# A nanobody against an acyl-CoA thioesterase, mutation by mutation

The starting design is a 122-residue nanobody that sits against strands and neighboring loops of an acyl-CoA thioesterase from a Clostridiaceae bacterium. All structures and binding effects here are computed, and none has been checked by experiment.

Target sequence: MGEQNDIPGVPDARDFSSERDHGAMVKKRSDSHTEHVQIVMYRHTNGSGRLFGGALLEMIDVVGAICARRHAENQVTTVAIDHLSFRAPAELNSTILLVSEIDSVGNTSMKVRVSTFVETLDGKREEINIAYLTYVALDDNNCPTRVPRLLEDLPGGEGSRT

Starting design: QVQLVESGGGSVQAGGSLRLSCAASGSTSRIFLMGWYRQAPGKQRELVAAITINGRTNYADFVKGRFTISRDNAKNTVYLQMNSLKPEDTAVYYCKADKLPEDDYLLTIEYWGQGTQVTVSS

The two are predicted to dock like this:
Amino acid sequence: MGEQNDIPGVPDARDFSSERDHGAMVKKRSDSHTEHVQIVMYRHTNGSGRLFGGALLEMIDVVGAICARRHAENQVTTVAIDHLSFRAPAELNSTILLVSEIDSVGNTSMKVRVSTFVETLDGKREEINIAYLTYVALDDNNCPTRVPRLLEDLPGGEGSRT
Amino acid sequence: QVQLVESGGGSVQAGGSLRLSCAASGSTSRIFLMGWYRQAPGKQRELVAAITINGRTNYADFVKGRFTISRDNAKNTVYLQMNSLKPEDTAVYYCKADKLPEDDYLLTIEYWGQGTQVTVSS
């Protein structure tokens, strides 16, 4: 008998629970793509006329968590900020755009890349920050739960989006 | 490795209160969930309360508002405030921490404390 954790007691139609097995799902990276646009207001600065790093980090974590929730179809919690690269400041009254997408998935975890741009009035975007954050999906009992696979990771799936 | 040290257990009369503490030390980065479990003699270990790093809490039904879990992220410590204690709350209480390894394809790692005895006499 070949023992695998996911095979004994194969469910029939009468044995399913109301909760879906998200580990069996496949989703596209684009299904969770999340953007946030914000004008840097005075409250986002600390009197310097520049976006305060703490305020930006909060925006990054929120956008990243929403991206992770959309993929997981469950609540999520932040595990770590794995990398944070500041390239340039943002001034008061600047338009900033935060763009998030799933970088990779583990069993119960998701790594999300969040890029922050300053958008100039002519519509050009200059990347000012890149962050990588790790989230874990949690079920209704606050237990780690499996997340969907990425279609882009499967053989014969749609190619990775650059 | 993560070490979990529980304290605050002891004996109390029914209706009394106790506060359990669990301090995490060692390689505590990427701990995302901590909680309390209990085990009475001859019974299976059961969840009492859990809390995420973001403060989301979960309680077993038998708690019915008598217990409150909280955490101090700066100290890597979780607390269980236990009020209106009943004799059926008598058990060894274990702290648990869940950590995500650096390799995301590995399962989460569970760490357990040694347990602290709570005895509630009538």

Numbering runs sequentially along each chain, without an antibody scheme. In the binder's CDR1 loop, Arg30 forms a salt bridge with target Asp82, while Phe32 rests on target Thr77, Val79, Val136 and Pro144. CDR2 meets the target loop carrying Asn141 and Asn142, and CDR3 lies against target Val79, Asn107 and Ser109. This design is our initial running best.

## Aspartate in place of Leu33

Q: How would aspartate in place of Leu33 change the interaction with the target?

A: It is predicted to weaken it, so leucine stays. This CDR1 residue lies against target Asn142, and with aspartate the binder has no reliable pose. Partly burying a charge may be the cost.

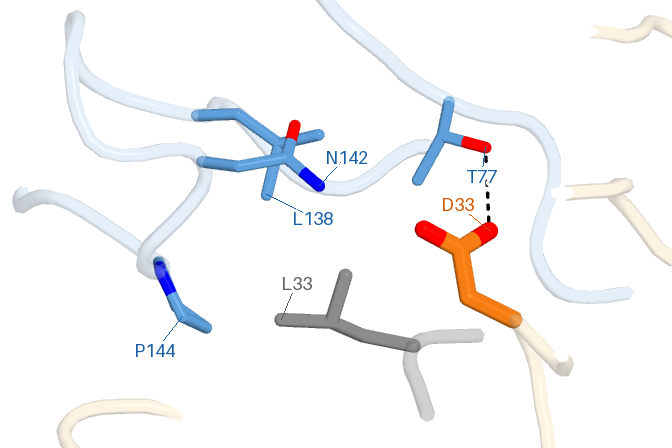
Aspartate (orange) in place of Leu33 (gray), with target Thr77, Leu138, Asn142 and Pro144 in blue. Here and below, any dashes link polar atoms that lie close in one sampled model; the text follows the consensus of the predictions, so the two can differ.

## Leucine in place of Thr52

Q: Would leucine in place of Thr52 be a gain or a loss for binding?

A: A predicted loss, and we drop it. Thr52, in CDR2, only grazes target Thr77, Leu138 and Asn142. The mutant cannot be placed with confidence, perhaps because leucine needs more room.

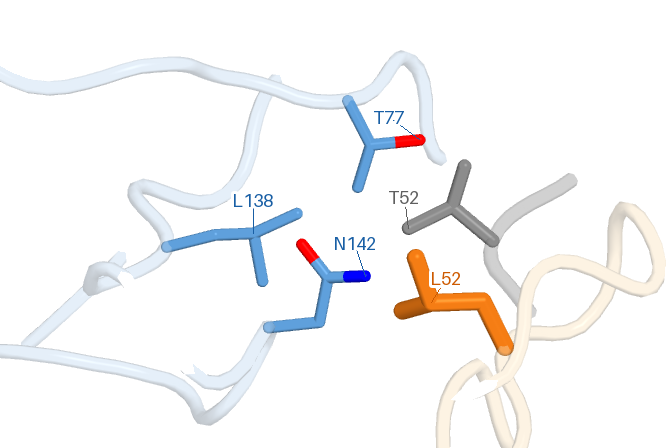
Leucine in place of Thr52, with target Thr77, Leu138 and Asn142.

## Asparagine in place of Arg30

Q: With asparagine in place of Arg30, how does binding compare with the running best?

A: It is predicted to be far weaker, so arginine stays. Arg30 leans on target Val79 and pairs with target Asp82. Short, neutral asparagine cannot form that salt bridge, which may explain why no dependable pose emerges.

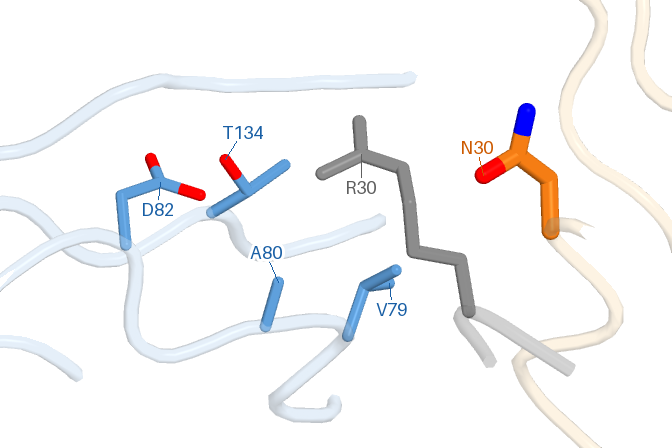
Asparagine in place of Arg30, with target Val79, Ala80 and Asp82.

## Serine in place of Thr52, aspartate in place of Leu107

Q: How would serine in place of Thr52 and aspartate in place of Leu107 change the interaction?

A: They are expected to strengthen it, and both carry forward. The smaller Ser52 brushes only target Thr77. In CDR3, Asp107 hydrogen-bonds to target Asn107 where leucine merely packed, while binder Leu100 loses contact with target Val136. A polar partner plausibly suits the target's amide, but neither mutation can be credited alone.

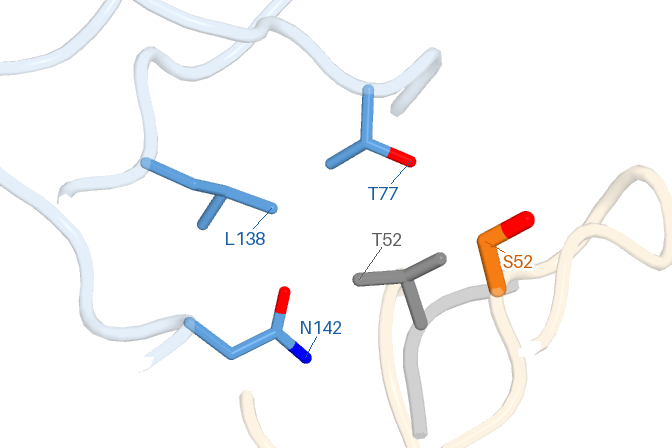
Serine in place of Thr52, with target Thr77, Leu138 and Asn142.

## Asparagine in place of Ala50

Q: Would asparagine in place of Ala50 be a gain or a loss?

A: A computed gain, giving a new running best. Ala50, in CDR2, hardly reaches target Asn142. Asparagine packs against it and hydrogen-bonds to its side chain and to the backbone of target Asn141 and Asn142. An amide both donates and accepts hydrogen bonds, which probably suits this polar loop.

The pose also shifts. Binder Arg30, Leu33 and Arg56 gain contact with target Ala80, Pro144 and Gln75, respectively. Binder Ile53 and Asn54 lose contacts with target Thr78, and Arg56 moves away from the like charge of target Arg69.

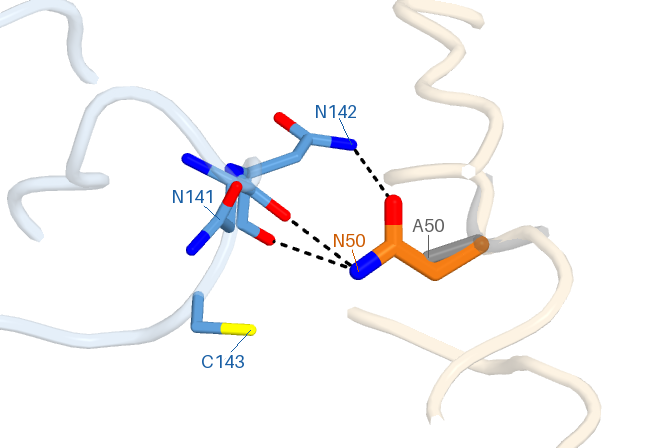
Asparagine in place of Ala50, with the old binder laid onto the new pose beside target Asn141, Asn142 and Cys143.

## Tyrosine in place of Thr108

Q: How does the mutant with tyrosine in place of Thr108 bind, compared with the running best?

A: More tightly in the model, and it becomes the running best. The CDR3 threonine only skims the target's Pro144 and Thr108. Tyrosine settles against that proline, and ring-on-ring packing is the likely benefit.

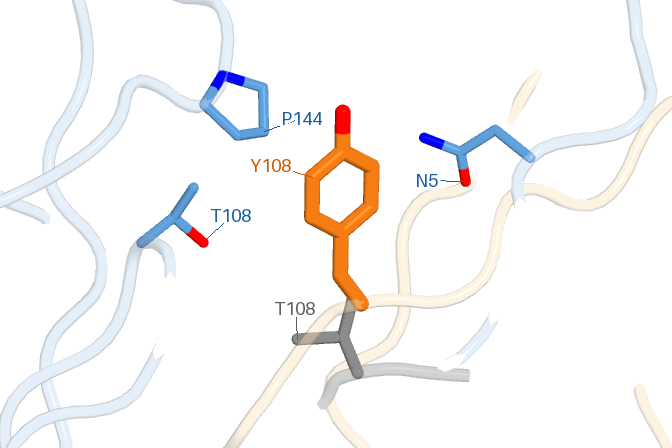
Tyrosine in place of binder Thr108, with target Asn5, Thr108 and Pro144.

## Threonine in place of Ile51

Q: How would threonine in place of Ile51 change the interaction?

A: By prediction, it likely wouldn't, and isoleucine stays. Either residue at this CDR2 position makes only glancing contact with target Asn142.

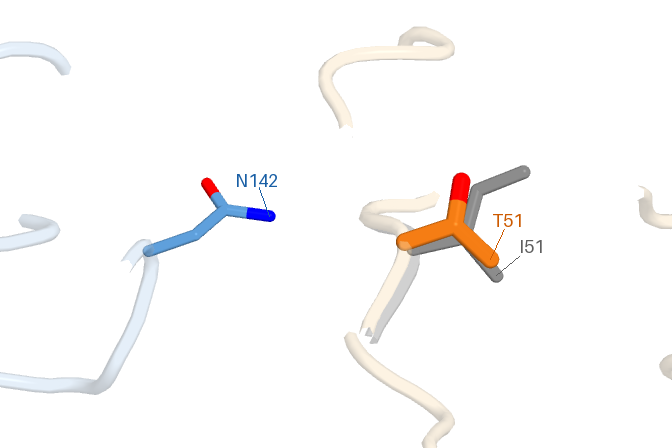
Threonine in place of Ile51, with target Asn142.

## Lysine in place of Arg30

Q: Would lysine in place of Arg30 be a gain or a loss?

A: Neither is predicted, so we keep arginine. Lysine preserves the packing against target Val79 and Ala80 and the salt bridge to target Asp82, while binder Leu100 regains target Val136. Either long, positive side chain seems to serve.

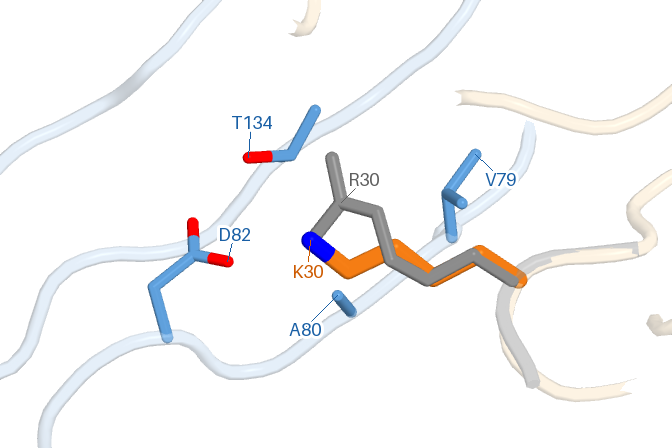
Lysine in place of Arg30, with target Val79, Ala80 and Asp82.

## Tyrosine in place of Arg30, leucine in place of Asn50

Q: With tyrosine in place of Arg30 and leucine in place of Asn50, how does binding compare with the running best?

A: It is modeled as far weaker, and both are dropped. Tyrosine still covers target Val79 and Ala80, but trades the salt bridge to target Asp82 for a hydrogen bond. Leucine touches target Asn142 without asparagine's hydrogen bonds. Binder Asn58 also loses its bond to target Asn141, though binder Tyr105 gains one to target Ser104. Either mutation could be responsible.

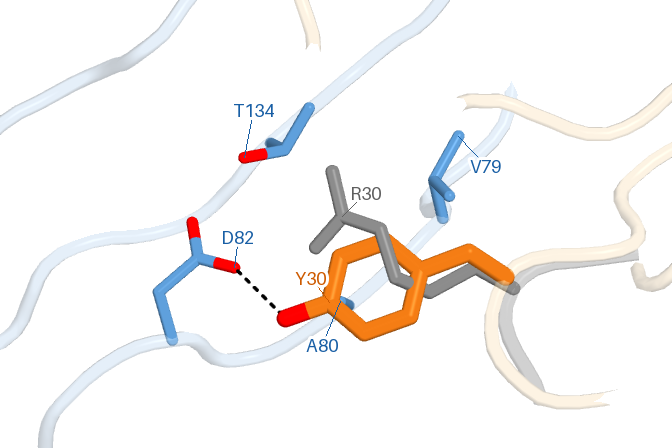
Tyrosine in place of Arg30, with target Val79, Ala80 and Asp82.

## Asparagine in place of Tyr105

Q: How would asparagine in place of Tyr105 change the interaction?

A: Little change is expected, and tyrosine stays. In CDR3, Tyr105 has a backbone hydrogen bond to target Ser109, whereas asparagine finds no lasting contact. Binder Leu106 also loses its backbone bond to target Asn107, but a new salt bridge from binder Asp104 to target Lys111 may compensate.

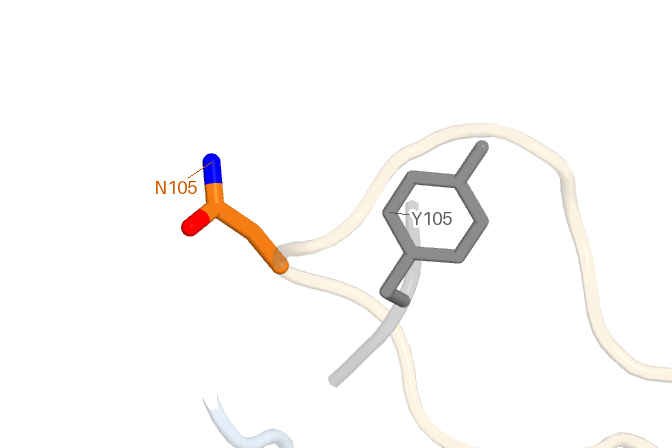
Asparagine in place of Tyr105, with the old binder laid onto the new pose and no target residue near enough to draw.

## Leucine in place of Ile53, tryptophan in place of Leu106

Q: Would leucine in place of Ile53 and tryptophan in place of Leu106 be a gain or a loss?

A: Neither, by prediction, so the running best stands. Position 53 in CDR2 remains in faint contact around target Thr77 and Thr78. Trp106 keeps the backbone bond to target Asn107 and adds packing against target Gly106, Asn107 and Arg149. The pose shifts, bringing binder Asp107 and Tyr108 to target Arg14. The contacts don't explain why these additions bring no benefit.

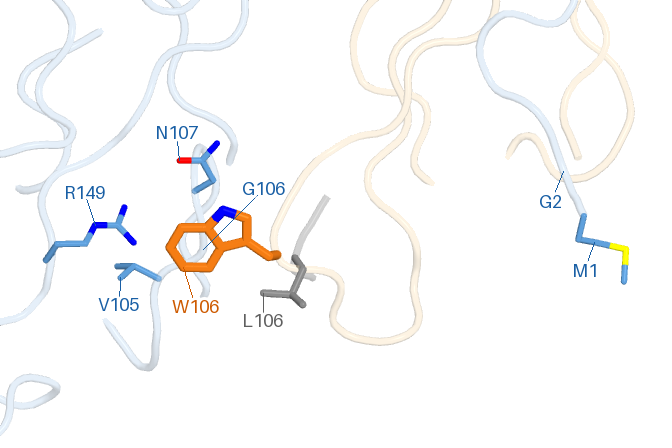
Tryptophan in place of Leu106, with target residues including Gly106, Asn107 and Arg149.

## Leucine in place of Asn54

Q: How does the mutant with leucine in place of Asn54 bind, compared with the running best?

A: About as tightly in the model, and asparagine stays. In CDR2, a light touch on target Val76 and Thr77 becomes packing against Thr77. Elsewhere, binder Asp104 pairs with target Lys111 while binder Leu106 loses its bond to target Asn107, possibly an even trade.

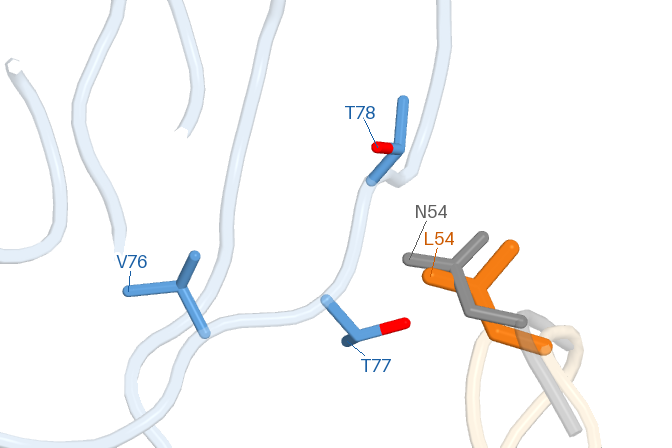
Leucine in place of Asn54, with target Val76, Thr77 and Thr78.

## Leucine in place of Asn50

Q: How would leucine in place of Asn50, on its own, change the interaction?

A: It is predicted to weaken it greatly, so asparagine stays. Similar in size, leucine still lies against target Asn142, but the hydrogen bonds to that loop vanish. Binder Arg30 and Arg56 also lose packing with target Ala80 and Asn142, respectively. Polarity appears to be what matters, and this mutation could suffice to explain the earlier loss alongside Tyr30.

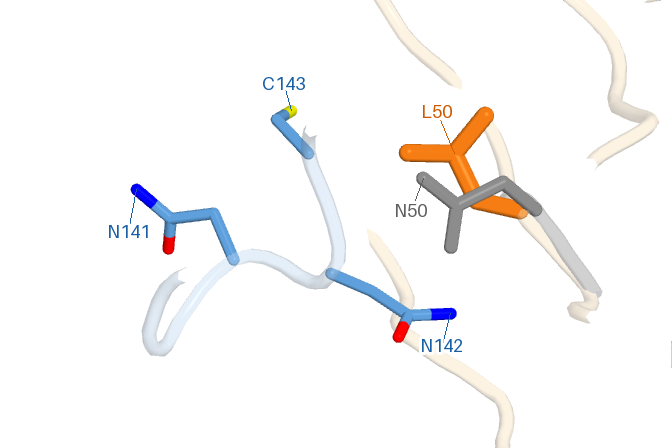
Leucine in place of Asn50, with target Asn141, Asn142 and Cys143.

## Asparagine in place of Leu33, leucine in place of Ile51

Q: Would asparagine in place of Leu33 and leucine in place of Ile51 be a gain or a loss?

A: Neither is expected, and we carry neither forward. Position 33 swaps packing against target Pro144 for a hydrogen bond to the backbone of target Asn142, which position 51 still just grazes. Binder Asn54 gains hydrogen bonds to target Val76 and Thr77. Tolerance of neutral asparagine suggests that aspartate's trouble at position 33 is its charge.

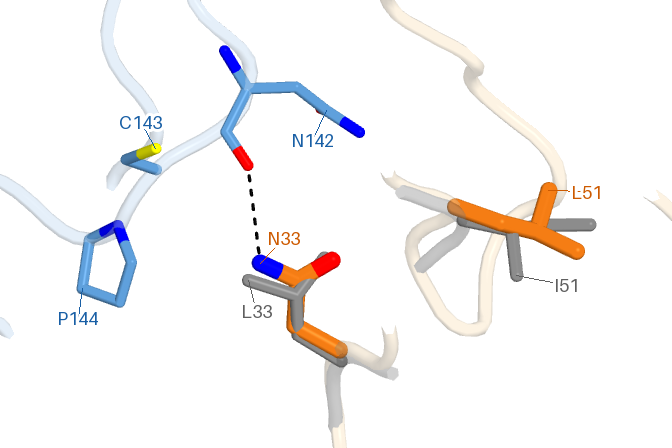
Asparagine in place of Leu33 and leucine in place of Ile51, with target Asn142, Cys143 and Pro144.

## Alanine in place of Asn50, threonine in place of Asn58

Q: With alanine in place of Asn50 and threonine in place of Asn58, how does binding compare with the running best?

A: It is computed to be far weaker, and both are dropped. Alanine gives up the hydrogen bonds to target Asn141 and Asn142. Thr58, in CDR2, still packs against both, but bonds to Asn142 instead of the Asn141 backbone. New contacts from binder Leu33 to target Asn142 and binder Arg56 to target Asp139 do not compensate. Earlier mutants point to position 50, though threonine may contribute.

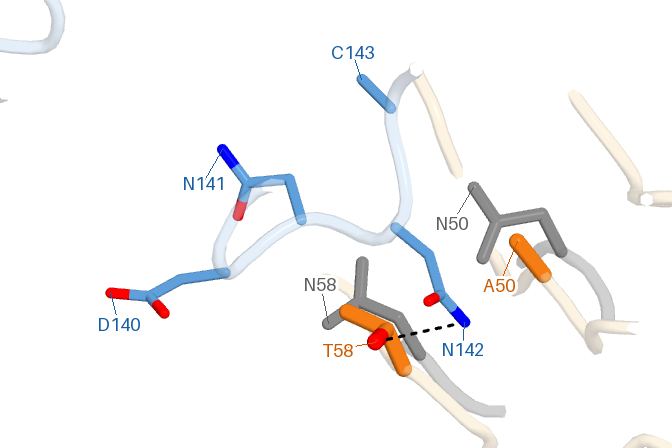
Alanine in place of Asn50 and threonine in place of Asn58, with target Asp140 through Cys143.

## What this target wants from a binder

The overall best carries Asn50, Ser52, Asp107 and Tyr108. It has a confidently modeled interface and is predicted to bind far better than the starting design.

Final design: QVQLVESGGGSVQAGGSLRLSCAASGSTSRIFLMGWYRQAPGKQRELVANISINGRTNYADFVKGRFTISRDNAKNTVYLQMNSLKPEDTAVYYCKADKLPEDDYLDYIEYWGQGTQVTVSS

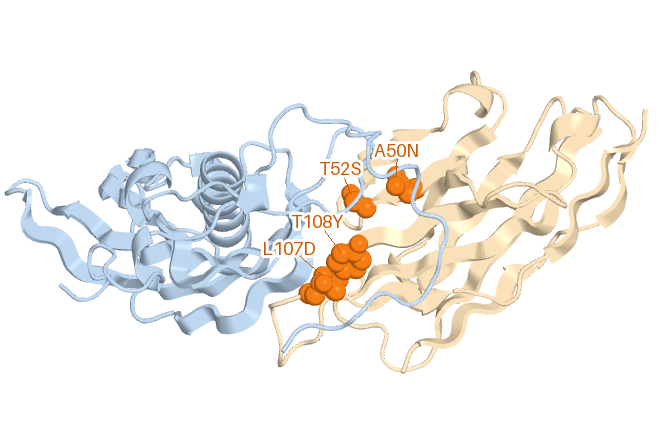
The final complex, with the target pale blue, the binder pale orange and side chains that differ from the start as orange spheres.

The predictions favor asparagine at binder position 50, joined by Arg56 and Asn58 in hydrogen bonding to the target loop at Asn141 and Asn142. They favor arginine or lysine at position 30, facing target Asp82, and a tyrosine ring at 108 against target Pro144. Binder Phe32 and Leu100 cover the patch around target Val79, though no mutant tests them. Small Ser52 and polar Asp107 are supported only as a pair.

The predictions argue against leucine or alanine at binder position 50, a short neutral residue at 30, negative charge at 33 and added bulk at 52. The mutations tried at 51, 53, 54, 105 and 106 leave expected binding about the same, even when they add contacts.